The target was a Dabb family protein from Rhodobacterales, with the sequence: MIKHVVLLDLPKNYDEEELFNIMLGIEDLIQTIPGFTKFEHGPNRDFEGMSKAHAYGFICHFADEDTSRQYIVDPGHKAMGQRLVEMCNGGVKGITVIDLDLVAQKSV

The starting binder was an antibody Fv, with the heavy and light variable domains: VH: QVQLVQSGAEVKKPGSSVKVSCKASGYDDVYYLMSWVRQAPGQGLEWMGRILLADGDTNYAQKFQGRVTITADKSTSTAYMELSSLRSEDTAVYYCARGKVFLVYILYFEYWGQGTTVTVSS VL: QSVLTQPPSASGTPGQRVTISCSGSSSNIGDNDVNWYQQLPGTAPKLLIYDNNYRARGVPDRFSGSKSGTSASLAISGLQSEDEADYYCAAWDSSTGDWVFGGGIKLTVL

Computed backbone of the complex, before any changes:
């Protein structure tokens, strides 16, 4: 199970409507990529003050590595990713990608 | 270990075309961009374009738009660059190069082929 | 002319520090990271510095890069005879959608 975590360094005056439309575009990929099971996004509250550059983030939940690979080459992902690059501080440098392969889980 | 091996030297007449190959080995990543860069004798480096091997997506430098075609054969990990309507100023060493990428963006060129000399003369 | 400007040559003596310059514009060096390539005679280019100041694998720590505004610099300390080569700066140009290179600088070690 892969958690694809993306953190965005956005300018203070970023276009909120554009960001929301990008998030909808990534969310829509759930319908077309088997194994893309959940999408979450929101502003970074930065409660401990340790992430000053990253104002916003999202999490894609992928069933396995093969799902992650399909997402990477998907035309919809490429299109939304390019729009994110255009709005982030420093372009590509304003995007941090973390792919977590879950080792431990607590059940409820 | 990533290695890029290019096809051999070519001698061509003005008005013809050349097709250079670049075979990659040592790593087979689906996110695999190949670029072409040329260097005329005594001159600097000039980016021509790139292809994503996974889906064939291409982007060409404005200078070469309409004359260059970059293709790939994913099953053999081979990229091709074809330059048409050759002129004497197209005499150069042609390099394939692979680098660190994000989406369709090339960040830097880490691996280079050995170069293919193309000579255009009457 | 090349989009990025480098002097055509530089020289130094063994053990000296040499600085190699590269000038661009806001759409390339200003907005984007600078990479540096070394080219020994008769060989393919080799990545030296990426993302302004990070050394590629196997590159000695006597090579360093920096960027300020629309200009970039490659510094070589403790100059050695094997450092005699051509050096190219490179950056993405956001206005043209192309990779652009400097014209190259021939470093001679005297």

The site was largely helical. Target residues Arg69, Ile72, Val73, His77, Lys78, Gly81, Gln82, Val85, Val92 and Lys93 lay in helices, Ile95 and Val97 in strand, and Gly90 and Gly91 in a loop, so that aliphatic side chains were interspersed with basic ones. Binder residues carry the prefix H: (heavy) or L: (light), target residues carry none, and numbering is sequential along each chain.

No experimental data stand behind the structures or binding outcomes described here; all are predictions. Each mutant was built on, and compared with, the best design so far, called the working design. Initially this was the starting Fv, which could not be placed on the target with confidence.

The substitution H:F102L, in CDR-H3, was predicted to render the binder less potent than the working design. Neither complex was modelled reliably enough to assign contacts. Leucine preserves the hydrophobic character of phenylalanine but offers less surface and no flat ring, so the result suggested that hydrophobicity alone was insufficient at this position.

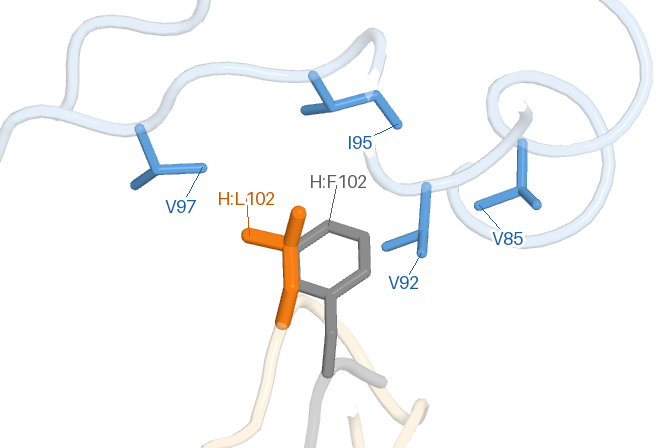
The H:F102L substitution, with the old side chain in gray, the new one in orange, and target residues Val85, Val92, Ile95 and Val97 in blue. Only one of the repeated predictions is pictured each time, with dashes for its possible hydrogen bonds; the text follows the consensus of the predictions, so the two can differ.

At the next position in the loop, H:L103G was computed to be an affinity-reducing change. The binding geometry was uncertain before and after. Glycine removes the whole aliphatic side chain and frees the backbone, and either a loss of nonpolar surface or a more mobile loop could have been responsible.

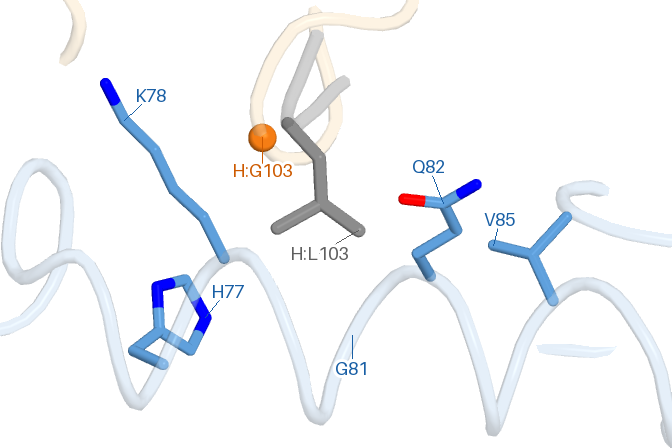
H:L103G, shown with target residues His77, Lys78, Gly81, Gln82 and Val85.

Enlarging the same residue with H:L103F pushed predicted binding downward. Again there was no dependable pose to interpret. Since both removal and enlargement of the side chain were unfavorable, the position appeared to prefer the intermediate size or branched shape of leucine.

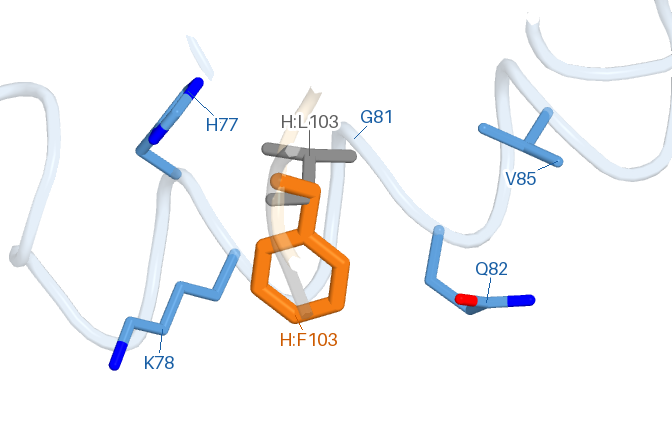
H:L103F, shown with target residues His77, Lys78, Gly81, Gln82 and Val85.

The H:D55R mutant, altered in CDR-H2, was predicted to perform worse than the working design. No contacts could be trusted for either residue. The substitution replaced a short acidic side chain with a long basic one, which plausibly suited a site bearing Arg69, Lys78 and Lys93 poorly.

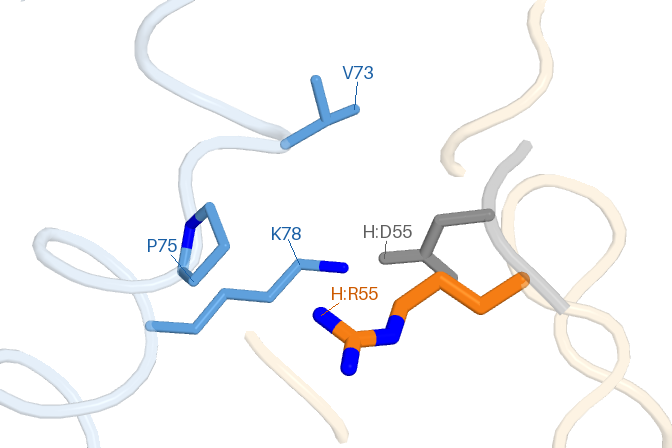
H:D55R beside target residues Val73, Pro75 and Lys78.

In CDR-L1, L:D33E lowered the expected potency of the binder. The complex remained poorly defined, and contacts offered no explanation. Glutamate retains the negative charge while extending it by one methylene group, so the reach or flexibility of the side chain may have mattered.

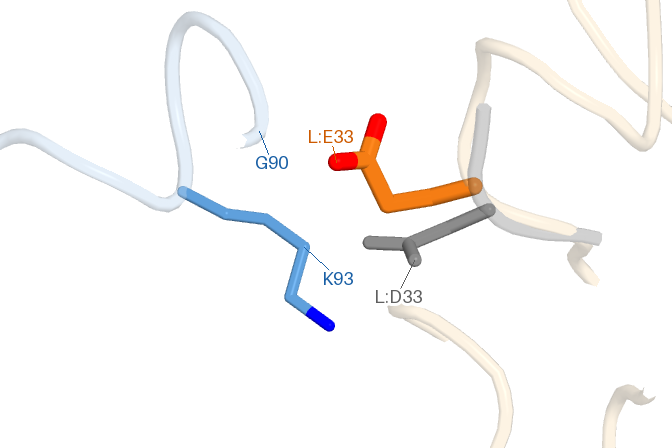
L:D33E beside target residues Gly90 and Lys93.

Combining H:Y31F in CDR-H1 with H:L103G in CDR-H3 reduced the modelled affinity, and gave no reliable pose. The first substitution removed a phenolic hydroxyl, and with it the hydrogen-bonding group of the side chain. Because H:L103G had already been unfavorable alone, no separate cost could be attributed to H:Y31F.

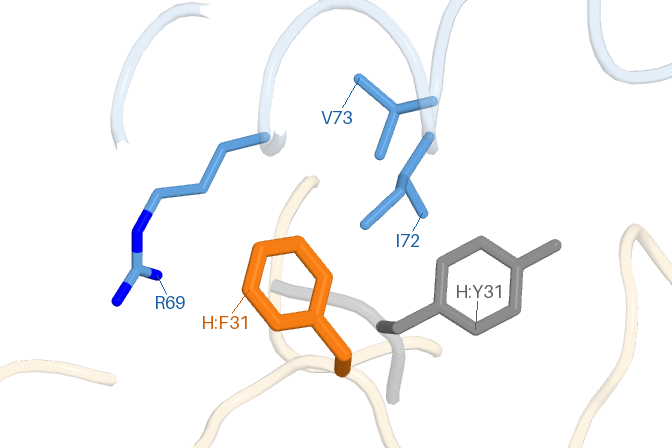
The H:Y31F substitution of the double mutant, with target residues Arg69, Ile72 and Val73.

The CDR-H3 substitution H:V104Y shifted computed binding downward. Neither valine nor tyrosine could be assigned a partner on the target. One possible reading was that a large aromatic ring was hard to accommodate where the loop had carried a compact side chain.

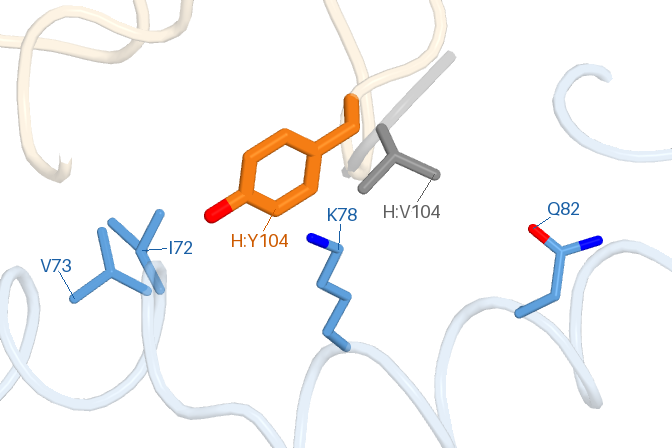
H:V104Y, with target residues Ile72, Val73, Lys78 and Gln82.

Against the target, the H:V104G form was predicted to fare worse than the working design. Its placement was likewise unresolved. Taken with the tyrosine mutant, it suggested that simply minimizing bulk was no advantage, perhaps because a side chain of modest size helped to restrain the loop.

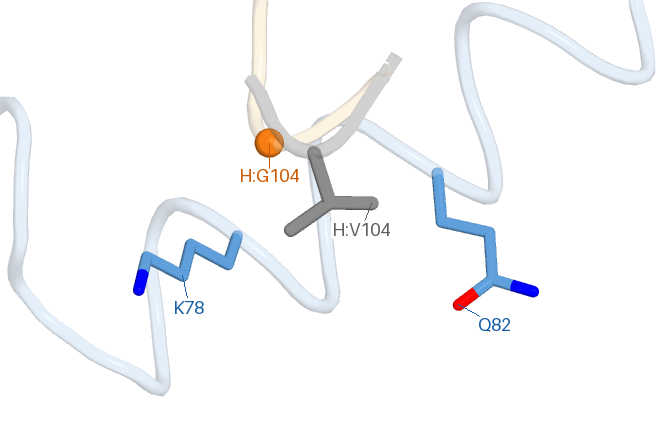
H:V104G, with target residues Lys78 and Gln82.

Further along CDR-H3, H:Y105F was expected to make the binder less potent. This mutant kept the aromatic ring and lost only the hydroxyl. That group therefore seemed to contribute, although without a trustworthy complex it was unclear whether it acted on the target or within the antibody.

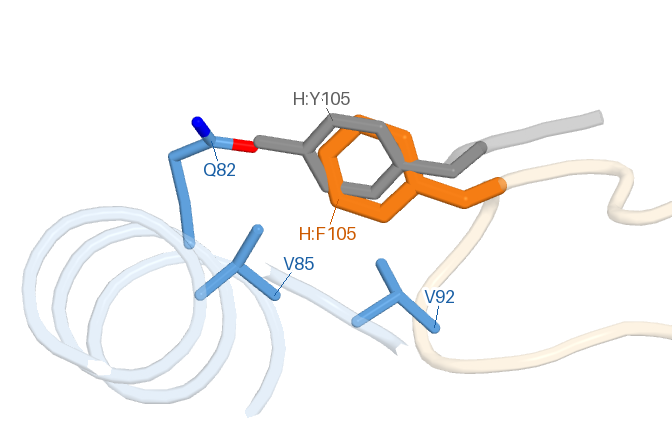
H:Y105F near target residues Gln82, Val85 and Val92.

The H:Y105D substitution was an affinity-reducing change in the predictions, again with no assignable contacts. Aspartate is polar, but it lacks the ring and introduces a charge. The two mutants at this position were consistent with a preference for the combination that tyrosine provides, a broad aromatic face with a neutral polar tip.

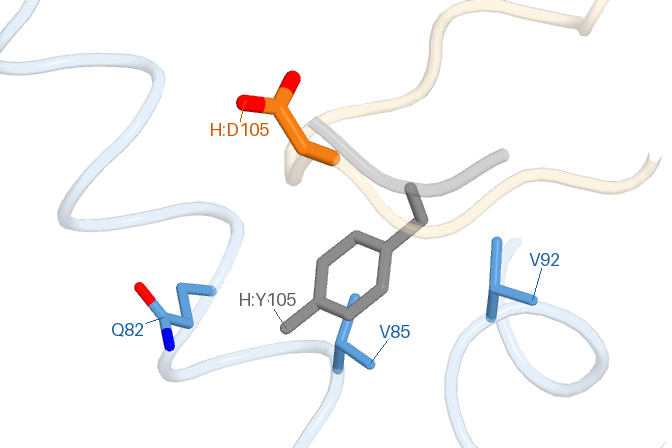
H:Y105D near target residues Gln82, Val85 and Val92.

Introducing threonine with H:F102T moved predicted binding downward and left the pose unsettled. Threonine is smaller and more polar than the leucine examined earlier, and both results pointed to a role for the large nonpolar ring of H:Phe102. The starting Fv remained the working design.

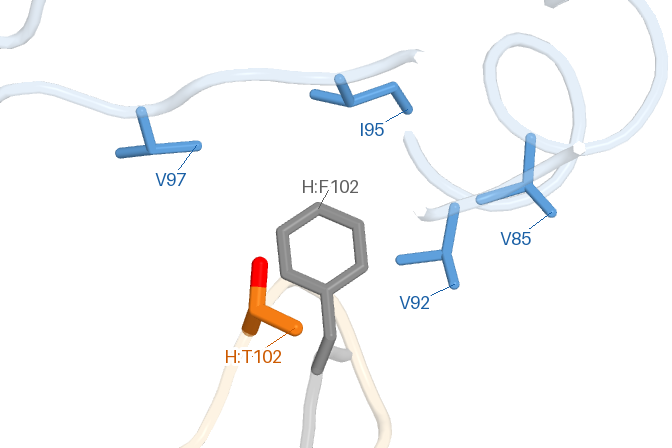
H:F102T, shown with target residues Val85, Val92, Ile95 and Val97.

The H:V30F mutant, altered in CDR-H1, was predicted to perform better than the working design. Whereas H:Val30 had no definable contacts, the complex was now modelled with confidence, and H:Phe30 rested against Arg69, Ile72 and Val73. These residues lie about one helical turn apart and present a shared face. The larger ring probably spanned the two aliphatic side chains and the stem of the arginine more fully than valine could. The substitution was carried forward.

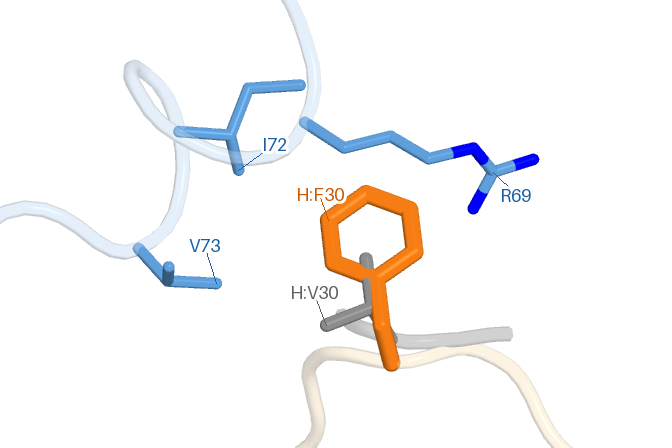
H:V30F, shown with target residues Arg69, Ile72 and Val73.

On this background, H:V104F was computed to leave the binder less potent. In the working design H:Val104 lay against Lys78 and Gln82, but with phenylalanine the binder could no longer be positioned reliably. As with tyrosine, an aromatic ring may have been too bulky for the space beside these two long polar side chains.

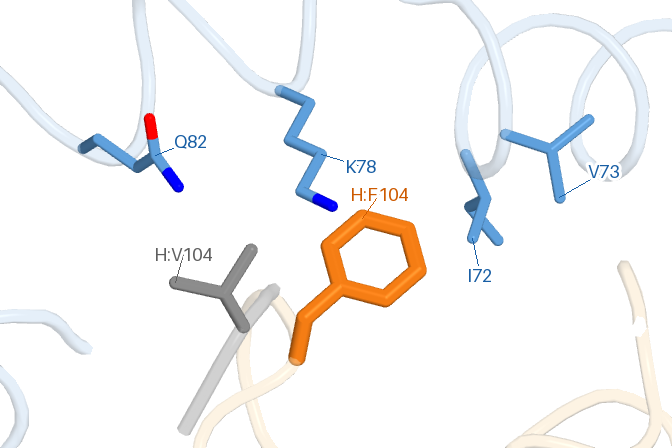
H:V104F, with target residues Ile72, Val73, Lys78 and Gln82.

The H:D55Y substitution was predicted to be a strongly affinity-reducing change. H:Asp55 had formed a salt bridge with Lys78, which a neutral tyrosine cannot reproduce, and the mutant had no well-defined binding mode. Together with the earlier arginine mutant, this suggested that the position called for a short acidic side chain opposite the lysine.

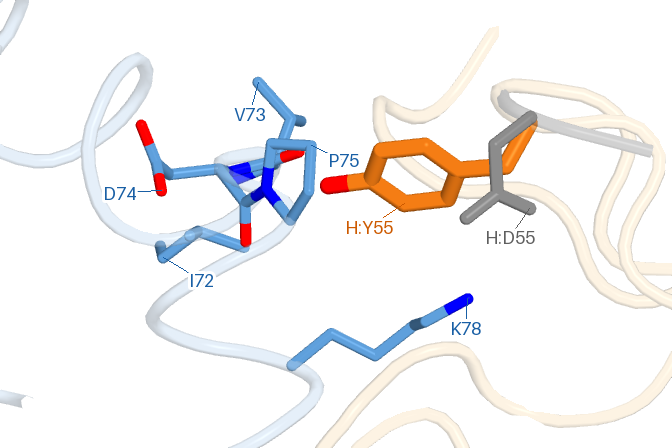
H:D55Y laid onto the pose of the working design, with target residues Ile72, Val73, Asp74, Pro75 and Lys78.

In CDR-L3, L:W99Y pushed predicted binding sharply upward. Neither tryptophan nor tyrosine made persistent contact with the target. Elsewhere, Lys78 lost both a salt bridge with H:Asp57 and its packing against H:Val104, so the contacts did not explain the gain. This part of CDR-L3 commonly lies where the two variable domains meet, and a smaller ring might have let the heavy-chain loops settle differently, but that remained conjecture. L:W99Y joined H:V30F in the working design.

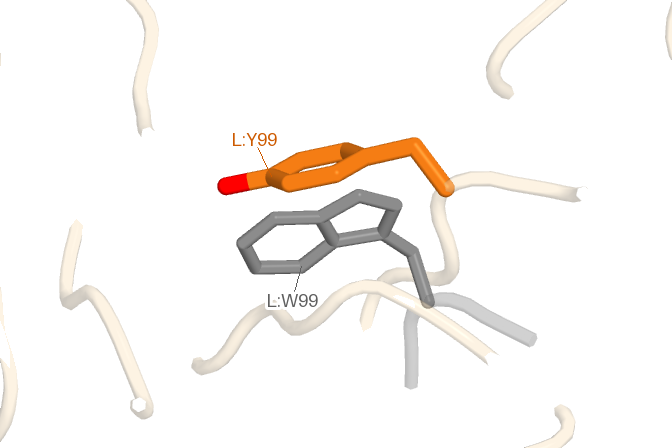
L:W99Y, with no target residue close enough to be drawn.

The mutant carrying both H:V104N in CDR-H3 and L:D31R in CDR-L1 was predicted to outperform the working design. H:Val104 had been packed against Gln82, whereas H:Asn104 formed a hydrogen bond with Lys78, and H:Tyr31 gained a hydrogen bond to the same lysine. Asparagine is compact, and its amide oxygen is a natural acceptor for a lysine ammonium group. On the light chain, L:Asp31 had only grazed Gly90, and L:Arg31 made similarly marginal contact with Gly90 and Gly91. The new hydrogen bonds offered a plausible explanation, but neither substitution was examined alone and the credit could not be divided. Both were retained.

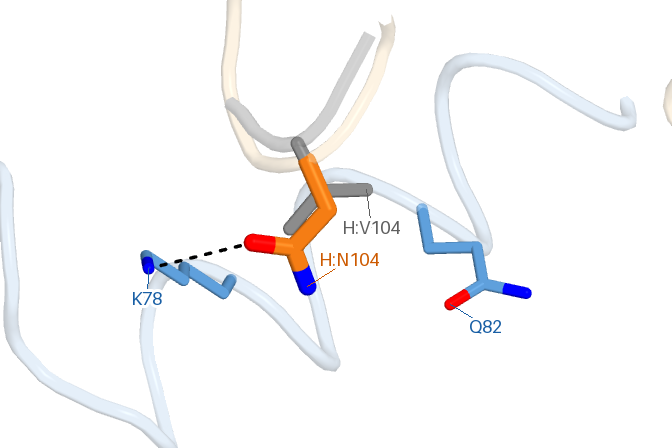
The H:V104N substitution of the double mutant, with target residues Lys78 and Gln82.

The best design overall thus carried H:V30F, H:V104N, L:D31R and L:W99Y. It had a confidently modelled interface and ranked far above the starting Fv in predicted binding. Its sequence was: VH: QVQLVQSGAEVKKPGSSVKVSCKASGYDDFYYLMSWVRQAPGQGLEWMGRILLADGDTNYAQKFQGRVTITADKSTSTAYMELSSLRSEDTAVYYCARGKVFLNYILYFEYWGQGTTVTVSS VL: QSVLTQPPSASGTPGQRVTISCSGSSSNIGRNDVNWYQQLPGTAPKLLIYDNNYRARGVPDRFSGSKSGTSASLAISGLQSEDEADYYCAAWDSSTGDYVFGGGIKLTVL

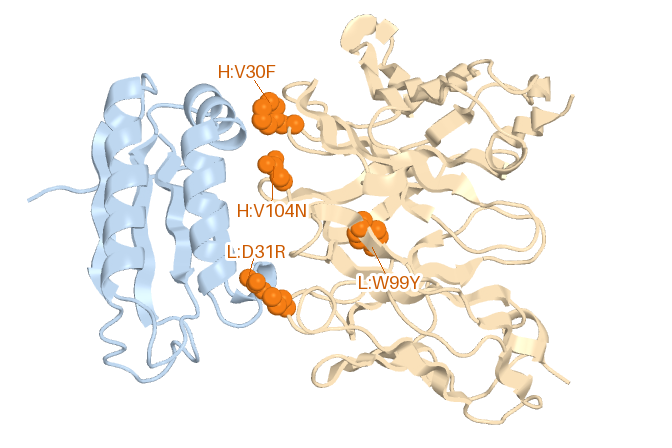
The whole final complex, with the target in pale blue, the binder in pale orange, and the side chains that differ from the start as orange spheres.

Taken together, the predictions favored a binder that covered the nonpolar patches of this target with large, well-matched side chains. In CDR-H1, H:Phe30 lay across Arg69, Ile72 and Val73, with H:Tyr31 also against Ile72. In CDR-H3, H:Phe102 covered Val92, Ile95 and Val97, and H:Tyr105 met Val85 and Val92, which may explain why smaller replacements were disfavored at both positions. H:Leu103 sat against His77 and Gly81, where the absence of a target side chain presumably left a hollow better suited to leucine than to glycine or phenylalanine.

The predictions also favored acidic or hydrogen-bonding partners for the lysines of the site. Lys78 formed a salt bridge with H:Asp55, which also packed against Val73, and hydrogen bonds with H:Tyr31 and H:Asn104. Lys93 paired with L:Asp33, where aspartate was preferred to the longer glutamate. Away from direct contact, L:Tyr99 was strongly preferred to tryptophan, while the separate value of L:Arg31 remained unknown. On this computed evidence, the changes to avoid were trimming H:Phe102 or H:Tyr105, resizing H:Leu103, removing the negative charge of H:Asp55, lengthening L:Asp33, and placing either an aromatic ring or glycine at H:104.